Client: What is the target, and where does the binder sit?

Consultant: It is a colicin immunity protein from Pseudomonadota. The site is an exposed strand edge and the loops around it. All structures and binding outcomes here come from computation, and none is a measurement.

Client: These are the sequences.

Target: MKFDLQRRYESADDFFALEGSIVMKLSAGAAIEICERAAEQGLVVSRVEGGIWHFPGFEARLDCIWDGADPPVDSTAANQNNLAAADFIRAESNVHDVFVVTAPHMTGW

Starting binder, an 81-residue miniprotein: MSLKEKIEEAVKQFLETAKRIAEEYGLEFEEEPIDDGDNYEEIELKIGDNEGIMEPHPHEDYLEIMPPILEDSIFSATFEL

Computed backbone of the complex, before any changes:
């Protein structure tokens, strides 16, 4: 399914339905909800990159990078990790308005 | 509009946006086409004390412009063809 590469998505459901890991540019609200729901979707958040949205592009800020656990991880570890990612985004959201979430399957498959 | 014209327009929009970002940070912005202006496949950018090459990468149905490096950020954009 084709992404709109010039769109900042505001829906966590779109992320899961379109498999937005690595590529989807997200509002802070969507990114937070994604992180909070990711473990129940079988995902672990391994990286968050944030910055400033300048239509039609993304200014990725080098001071807005969060690195998490890499699969394989169990669901308890994934959930704890993913909630920490959500906290990072929440803290950054006053300054940064776009986020990219890298969320592989927690089993590594 | 031809593929060449779409690429030229996208590069222009990208450069205008990158310049505005540099100005917001108070950085000098200079551009110089590597191919003497006849073909803007690559452009040398100087942003503050950083220097790099902006590269347009056309794909079948979109154009990805490889970012210049700013001091504390990387700007990139994708355009439909």
């Amino acid at each position: 399914m084709k992404f709109d590469l010039q769109r900042r998505y505001e829906s966590a459901d779109d992320f899961f339905a379109l498999e937005g890991s690595i590529v989807m540019k997200l509002s802070a609200g969507a990114a937070i909800e994604i992180c909070e729901r990711a473990a129940e979707q079988g995902l672990v958040v391994s990286r968050v990159e944030g910055g400033i949205w300048h239509f039609p592009g993304f200014e990725a800020r080098l001071d807005c990078i969060w690195d998490g656990a890499d699969p394989p991880v169990d669901s308890t570890a994934a959930n704890q990790n993913n909630l920490a990612a959500a906290d990072f985004i929440r803290a950054e959201s006053n300054v940064h308005d776009v986020f990219v979430v890298t969320a592989p399957h927690m089993t590594g498959w | 509009m031809s593929l060449k014209e779409k690429i030229e327009e996208a590069v222009k929009q990208f450069l205008e946006t990158a310049k505005r970002i540099a100005e917001e940070y108070g950085l000098e912005f200079e551009e110089e086409p590597i191919d003497d202006g006849d073909n803007y496949e690559e452009i040398e950018l100087k942003i503050g004390d950083n220097e790099g090459i902006m590269e347009p990468h056309p794909h079948e149905d979109y154009l990805e412009i490889m970012p210049p490096i700013l001091e504390d950020s990387i700007f990139s954009a994708t355009f439909e063809l």

How do they meet?

Consultant: Binder strand 5 and the loop before it pair with the target through backbone hydrogen bonds: Ser76 to target Phe58, Ile74 to target Ala60, and Asp72 to target Leu62. Binder helix 1 lies against target His54, Pro56 and Glu59. Each trial makes replacements in the best binder so far, called the reference, and is judged against it.

Client: What happens with Thr17→Tyr and Tyr25→Trp in helix 1, plus Asp72→Ser in the loop?

Consultant: The predicted effect is strongly negative, and no reliable complex emerges. Thr17 only grazes target His54 and Phe55, while Tyr25 hydrogen-bonds to target Glu59 and Arg61. Larger rings may crowd this face, and tryptophan lacks the hydroxyl, but no single cause is isolated.

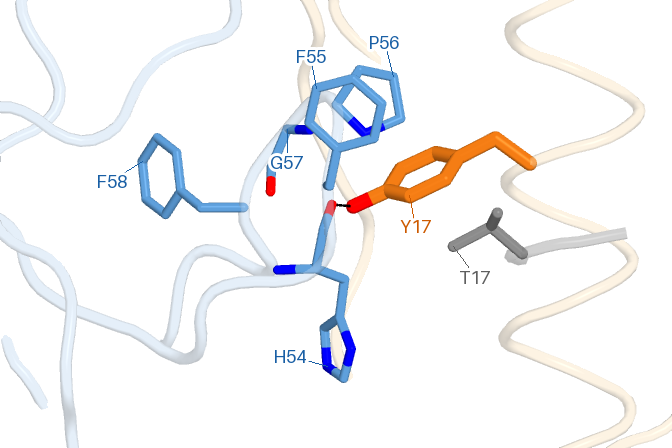
Thr17→Tyr near target His54, Phe55 and Pro56, with the old side chain gray, the new one orange and target residues blue. Here and below, any dashes link polar atoms that lie close in one sampled model; the text goes by what most predictions agree on, which may be fewer bonds.

Client: And Ser73→Gly, Ser76→Lys and Phe79→Val, all in strand 5?

Consultant: Their predicted effect is sharply negative, leaving the binder's placement uncertain. Glycine cannot supply Ser73's hydrogen bond to target Glu59 and may loosen the strand. Valine offers less surface than Phe79 lays against target Pro56.

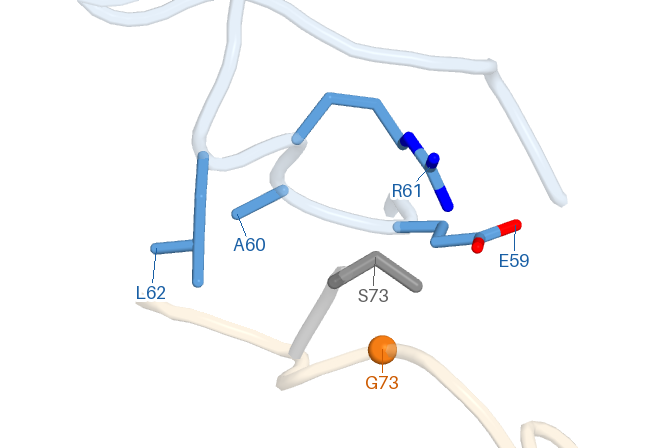
Ser73→Gly beside target Glu59 and Arg61.

Client: What about Asn50→Phe in strand 3, with Thr78→Glu and Glu80→Pro in strand 5?

Consultant: The predicted effect is strongly positive, and this becomes the reference. Glu78 keeps threonine's packing on target Leu5 and backbone hydrogen bond with target Gln6, and adds a salt bridge to target Lys25. Pro80 removes a negative charge near target Asp4. Better charge matching plausibly helps, although binder Tyr25 loses its bond to target Arg61. Position 50 has no lasting contact either way.

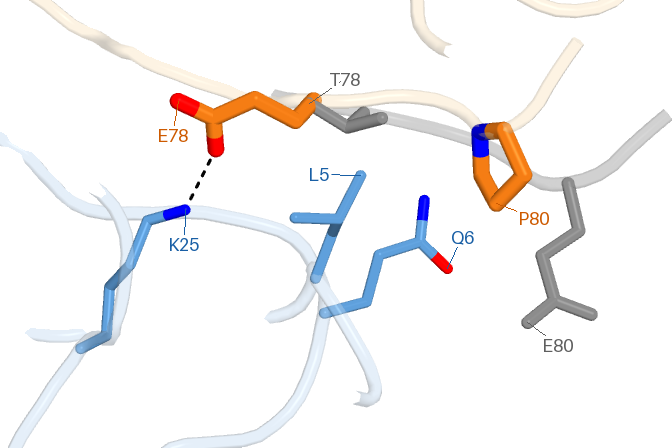
Thr78→Glu and Glu80→Pro with target Leu5, Gln6 and Lys25.

Client: How do Leu63→Ile in strand 4, Asp72→Lys and Ser76→Ile fare?

Consultant: They have a large negative predicted effect. Positions 72 and 76 keep their backbone bonds, Ile76 adds packing on target Phe58, and binder position 63 stays off the interface. The contacts do not explain the loss.

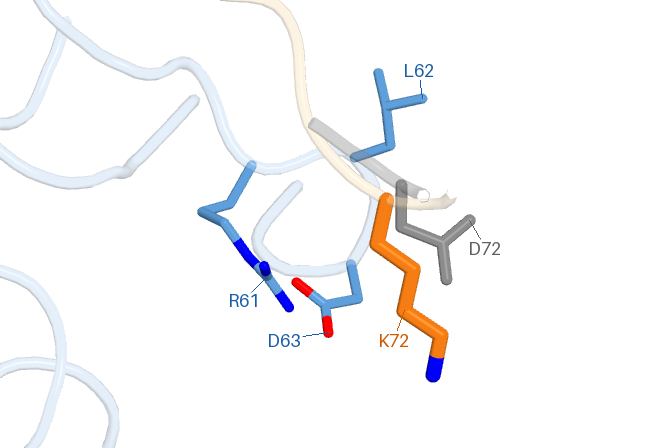
Asp72→Lys near target Arg61, Leu62 and Asp63.

Client: Take Glu71→Asn in the loop, with Ile74→Leu and Phe79→Tyr in strand 5.

Consultant: The predicted effect is heavily negative. Yet Leu74 still pairs with target Ala60, Tyr79 still rests on target Pro56, Asn71 newly brushes target Arg61, and binder Asp61 gains a hydrogen bond to the backbone of target Met1. Leucine favors strands less than isoleucine does, which might matter, but the contacts show no cause.

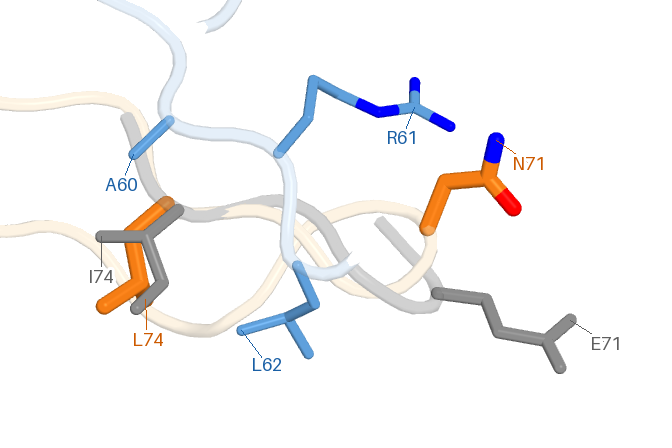
Ile74→Leu and Glu71→Asn near target Ala60, Arg61 and Leu62.

Client: What of Tyr62→Thr in strand 4, with Ile74→Leu and Phe75→Trp?

Consultant: Here the predicted effect is severely negative, with no dependable binding arrangement. Threonine may be too short to replace Tyr62 against target Leu5, and tryptophan too bulky for Phe75's place over target Gly57 and Phe58. Leu74 has now appeared in two losing sets, though never alone.

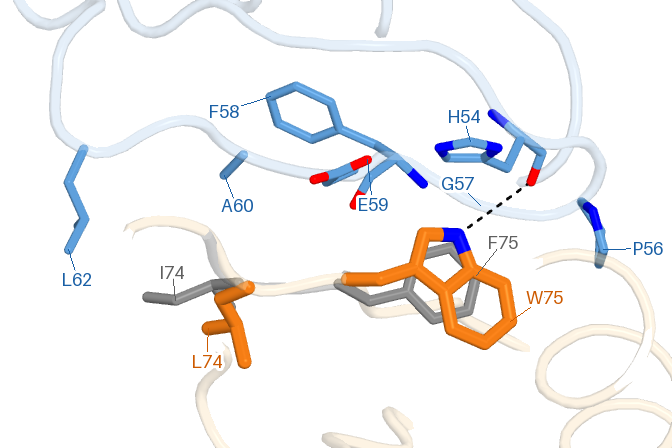
Phe75→Trp and Ile74→Leu along target Gly57, Phe58, Glu59 and Ala60.

Client: Suppose the loops take Asp61→Gln and Asp72→Glu, and strand 5 takes Glu78→Thr.

Consultant: That gives a strongly negative predicted effect. Thr78 gives up the salt bridge to target Lys25. Glu72 gains one with target Arg61 but sits near the like charge of target Asp63, and Gln61 only skims target Met1. The new bridge apparently cannot make up for the other changes.

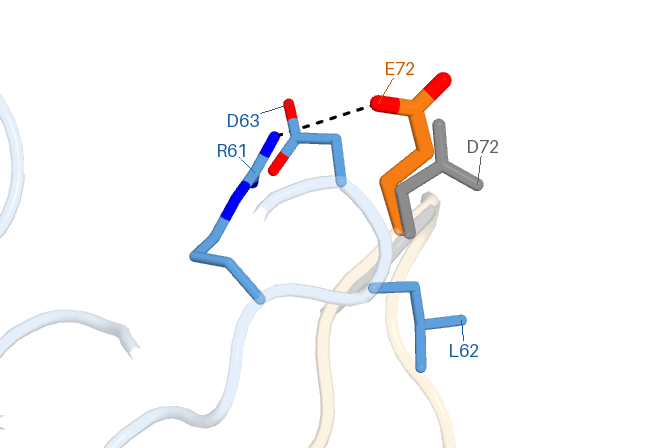
Asp72→Glu beside target Arg61 and Asp63.

Client: And Arg20→Ala in helix 1, Ile69→Lys in strand 4 and Phe75→Leu?

Consultant: The predicted effect is again strongly negative, and the complex is not confidently placed. Alanine cannot make Arg20's hydrogen bond to the backbone of target Phe55. Lysine puts a charge where Ile69 packs on target Glu59, and leucine removes the ring over target Gly57 and Phe58. Their shares cannot be separated.

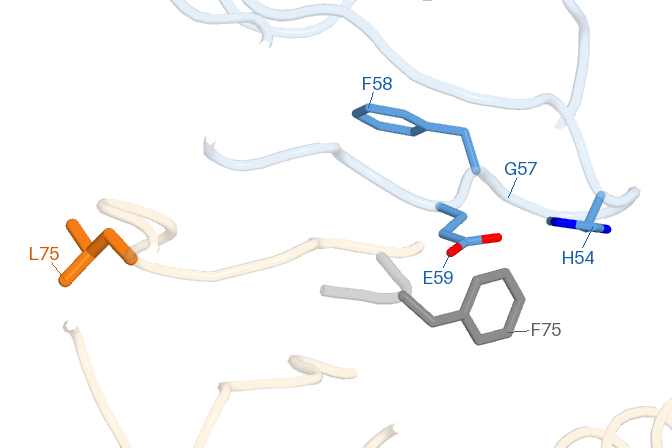
Phe75→Leu, overlaid on the reference pose, near target His54, Gly57 and Phe58.

Client: What comes of Tyr25→Arg, Met54→Gln in strand 3 and Glu78→Thr?

Consultant: A large negative predicted effect. Arg25 trades tyrosine's hydrogen bond and packing on target Glu59 for a salt bridge, but approaches the positive target Arg61. Binder position 54 makes no stable contact. Thr78 again forfeits the bridge to target Lys25, and two losses sharing that change suggest it matters.

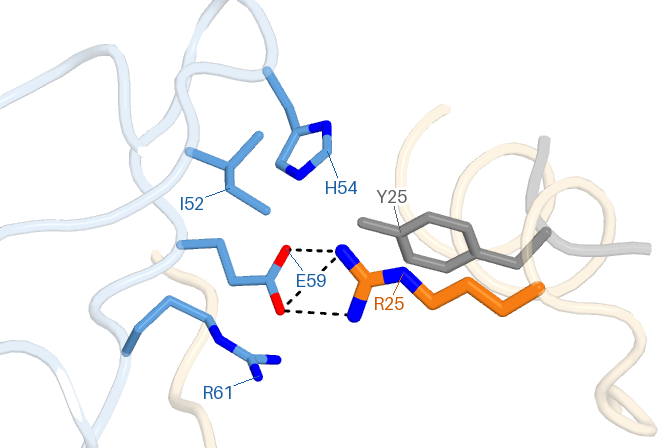
Tyr25→Arg near target Glu59 and Arg61.

Client: How about Leu70→Tyr in strand 4, with Ile74→Arg and Phe79→Val?

Consultant: For these the predicted effect is deeply negative, and no convincing pose results. Leu70 has only slight contact with target Glu59. Arginine puts a long, charged side chain where Ile74 pairs with target Ala60, and valine removes the ring on target Pro56. Either could unsettle the strand.

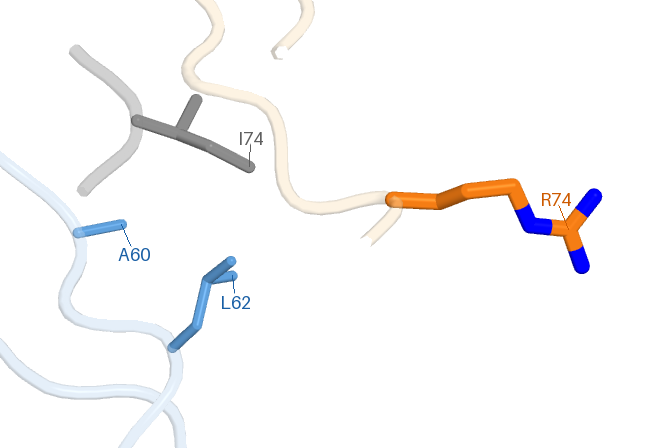
Ile74→Arg, overlaid on the reference pose, near target Ala60 and Leu62.

Client: And Leu70→His, Phe75→Ile and Phe79→Gly?

Consultant: Strongly negative is the predicted effect here too, without a trustworthy pose. Position 70 is peripheral, but strand 5 loses the rings covering target Pro56, Gly57 and Phe58. Glycine probably costs both packing and strand rigidity.

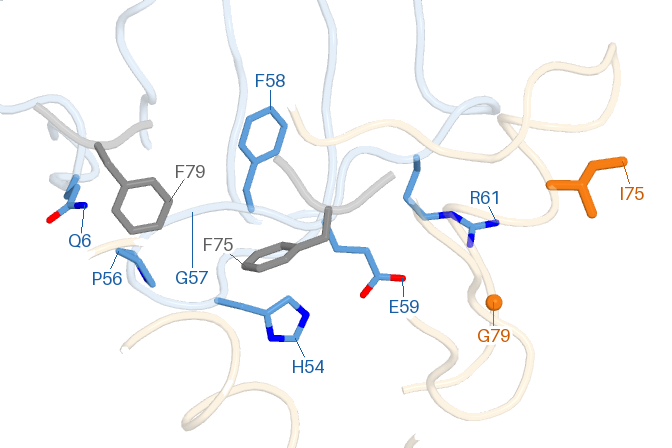
Phe75→Ile and Phe79→Gly, overlaid on the reference pose, near target Pro56, Gly57 and Phe58.

Client: What happens with Asn39→Tyr in a loop, Pro67→Thr in strand 4 and Ser76→Ile?

Consultant: The predicted effect is positive, so this is the new reference. Ile76 keeps the backbone bond to target Phe58 and adds hydrophobic packing on it, while binder Gln13 regains contact with target Pro56. Positions 39 and 67 stay off the interface, though replacing proline may steady strand 4. Ile76 also featured in a losing set, so it cannot take sole credit.

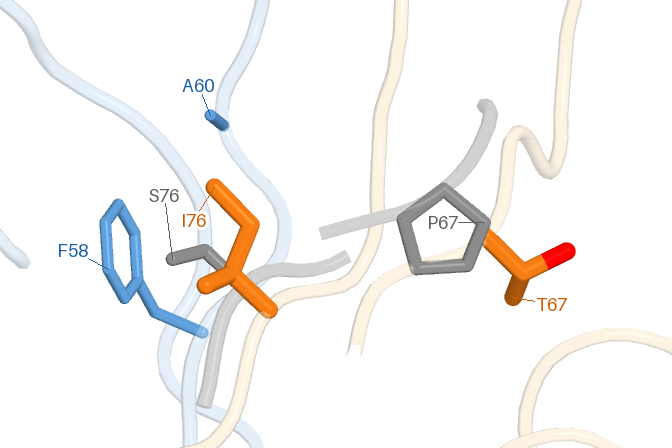
Ser76→Ile and Pro67→Thr with target Phe58 and Ala60.

Client: Consider Ile7→Val and Tyr25→Arg in helix 1, plus Leu27→Lys in the following loop.

Consultant: The predicted effect is about neutral, and the reference stays. Arg25 replaces tyrosine's contacts on target Glu59 with a salt bridge, this time without the repulsion from target Arg61. Binder Ile69 gains packing on that glutamate, while binder Gln13 leaves target Pro56. Positions 7 and 27 have no regular contact. Gains and losses may cancel.

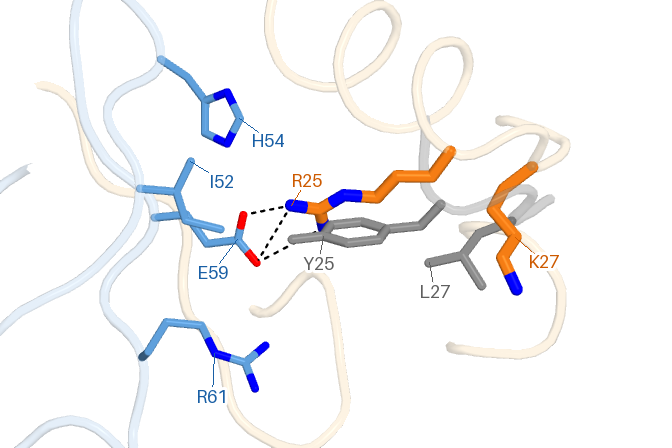
Tyr25→Arg and Leu27→Lys with target His54, Glu59 and Arg61.

Client: What if Tyr25→Arg comes with Leu70→Thr and Asp72→Lys?

Consultant: Together they have a positive predicted effect and are carried forward as the reference. Arg25 bridges to target Glu59, and binder Ile69 packs there too. Lys72 keeps the backbone bond to target Leu62, giving up aspartate's salt bridge in this reference to target Arg61 but escaping repulsion from target Asp63. Thr70, like leucine, touches only lightly. The charges seem better matched, although Arg25 and Lys72 have each appeared in a losing set.

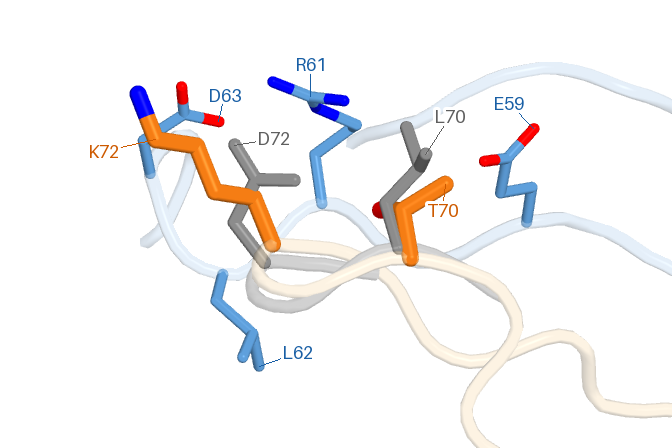
Asp72→Lys and Leu70→Thr near target Glu59, Arg61 and Asp63.

Client: And Arg25→Ala, Lys72→Asp and Phe79→Trp?

Consultant: The predicted effect is negative. Ala25 loses the bridge to target Glu59, and Asp72 brings back the like charge beside target Asp63. Trp79 still packs on target Pro56, so the charge changes are the more visible suspects.

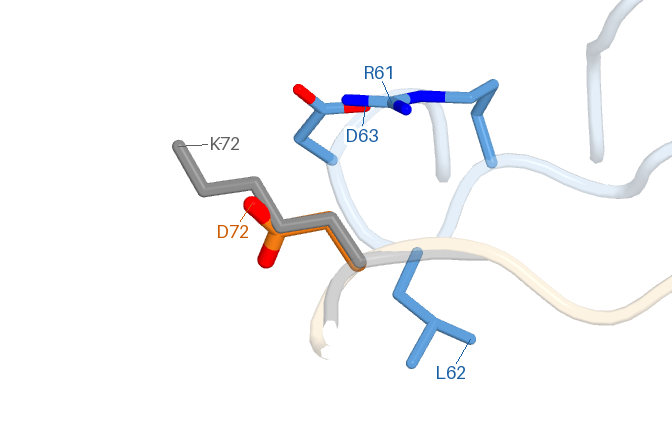
Lys72→Asp beside target Arg61, Leu62 and Asp63.

Client: How do Thr17→Val, Lys72→Asn and Phe75→Leu compare?

Consultant: Their predicted effect is essentially neutral, so the reference stands. Val17 only grazes target Pro56, where threonine packs, and binder Ala77 also loses contact there. Asn72 keeps the backbone bond. Leu75 holds target His54 but releases Gly57 and Phe58. This suggests that position 72 needs no positive charge, and that Leu75 alone may not explain its earlier set's loss.

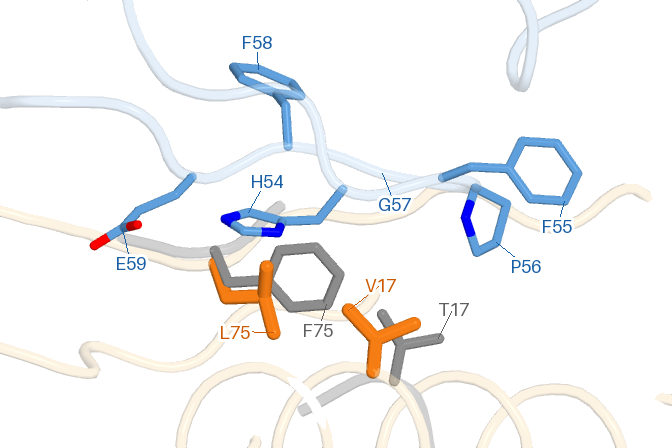
Phe75→Leu and Thr17→Val near target His54, Pro56, Gly57 and Phe58.

Client: What about Arg25→Met, Lys72→Arg and Ala77→Glu in strand 5?

Consultant: The predicted effect is very negative, with no credible docking. Methionine cannot form the salt bridge to target Glu59, and glutamate puts a larger, charged group where Ala77 packs on target Pro56. Arg72 could keep lysine's backbone bond but might be repelled by target Arg61. None is tested separately.

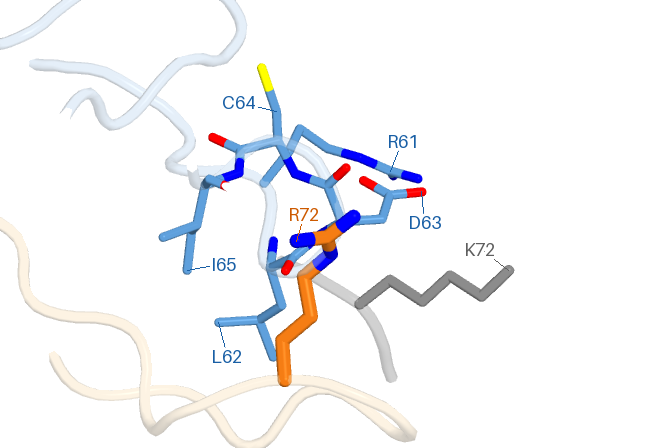
Lys72→Arg, overlaid on the reference pose, near target Arg61, Leu62 and Asp63.

Client: Which design is best overall?

Consultant: The one carrying Tyr25→Arg, Asn39→Tyr, Asn50→Phe, Pro67→Thr, Leu70→Thr, Asp72→Lys, Ser76→Ile, Thr78→Glu and Glu80→Pro. It is predicted to bind far better than the start, with a confidently modelled interface.

Its sequence is: MSLKEKIEEAVKQFLETAKRIAEERGLEFEEEPIDDGDYYEEIELKIGDFEGIMEPHPHEDYLEIMTPITEKSIFIAEFPL

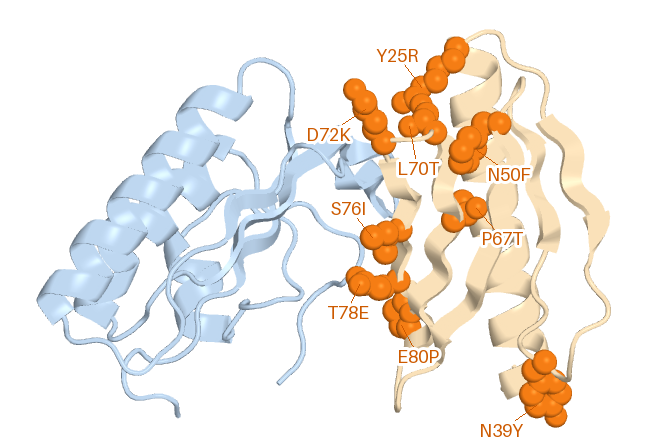
The whole final complex, with the target pale blue, the binder pale orange and side chains that differ from the start as orange spheres.

Client: So what does this target want from a binder?

Consultant: The predictions favor a strand paired through binder positions 72, 74 and 76 with target Leu62, Ala60 and Phe58. Strand-friendly isoleucines suit 74 and 76, with Ser73 hydrogen-bonding to target Glu59. Hydrophobic cover comes from binder Phe75, or leucine, with Ile21 on target His54, from small Ala77 and aromatic Phe79 on target Pro56, and from Tyr62 on target Leu5.

They also favor matched charges and polar anchors: binder Glu78 for target Lys25, Arg25 for target Glu59, Arg20 for the backbone of target Phe55, lysine or asparagine at 72, and no acid at 80. They lean against glycine in the pairing strand, charges at 74 or 77, a small side chain at 79, and bulkier rings at 17, 25 or 75. Since every trial combines replacements, each preference is an inference.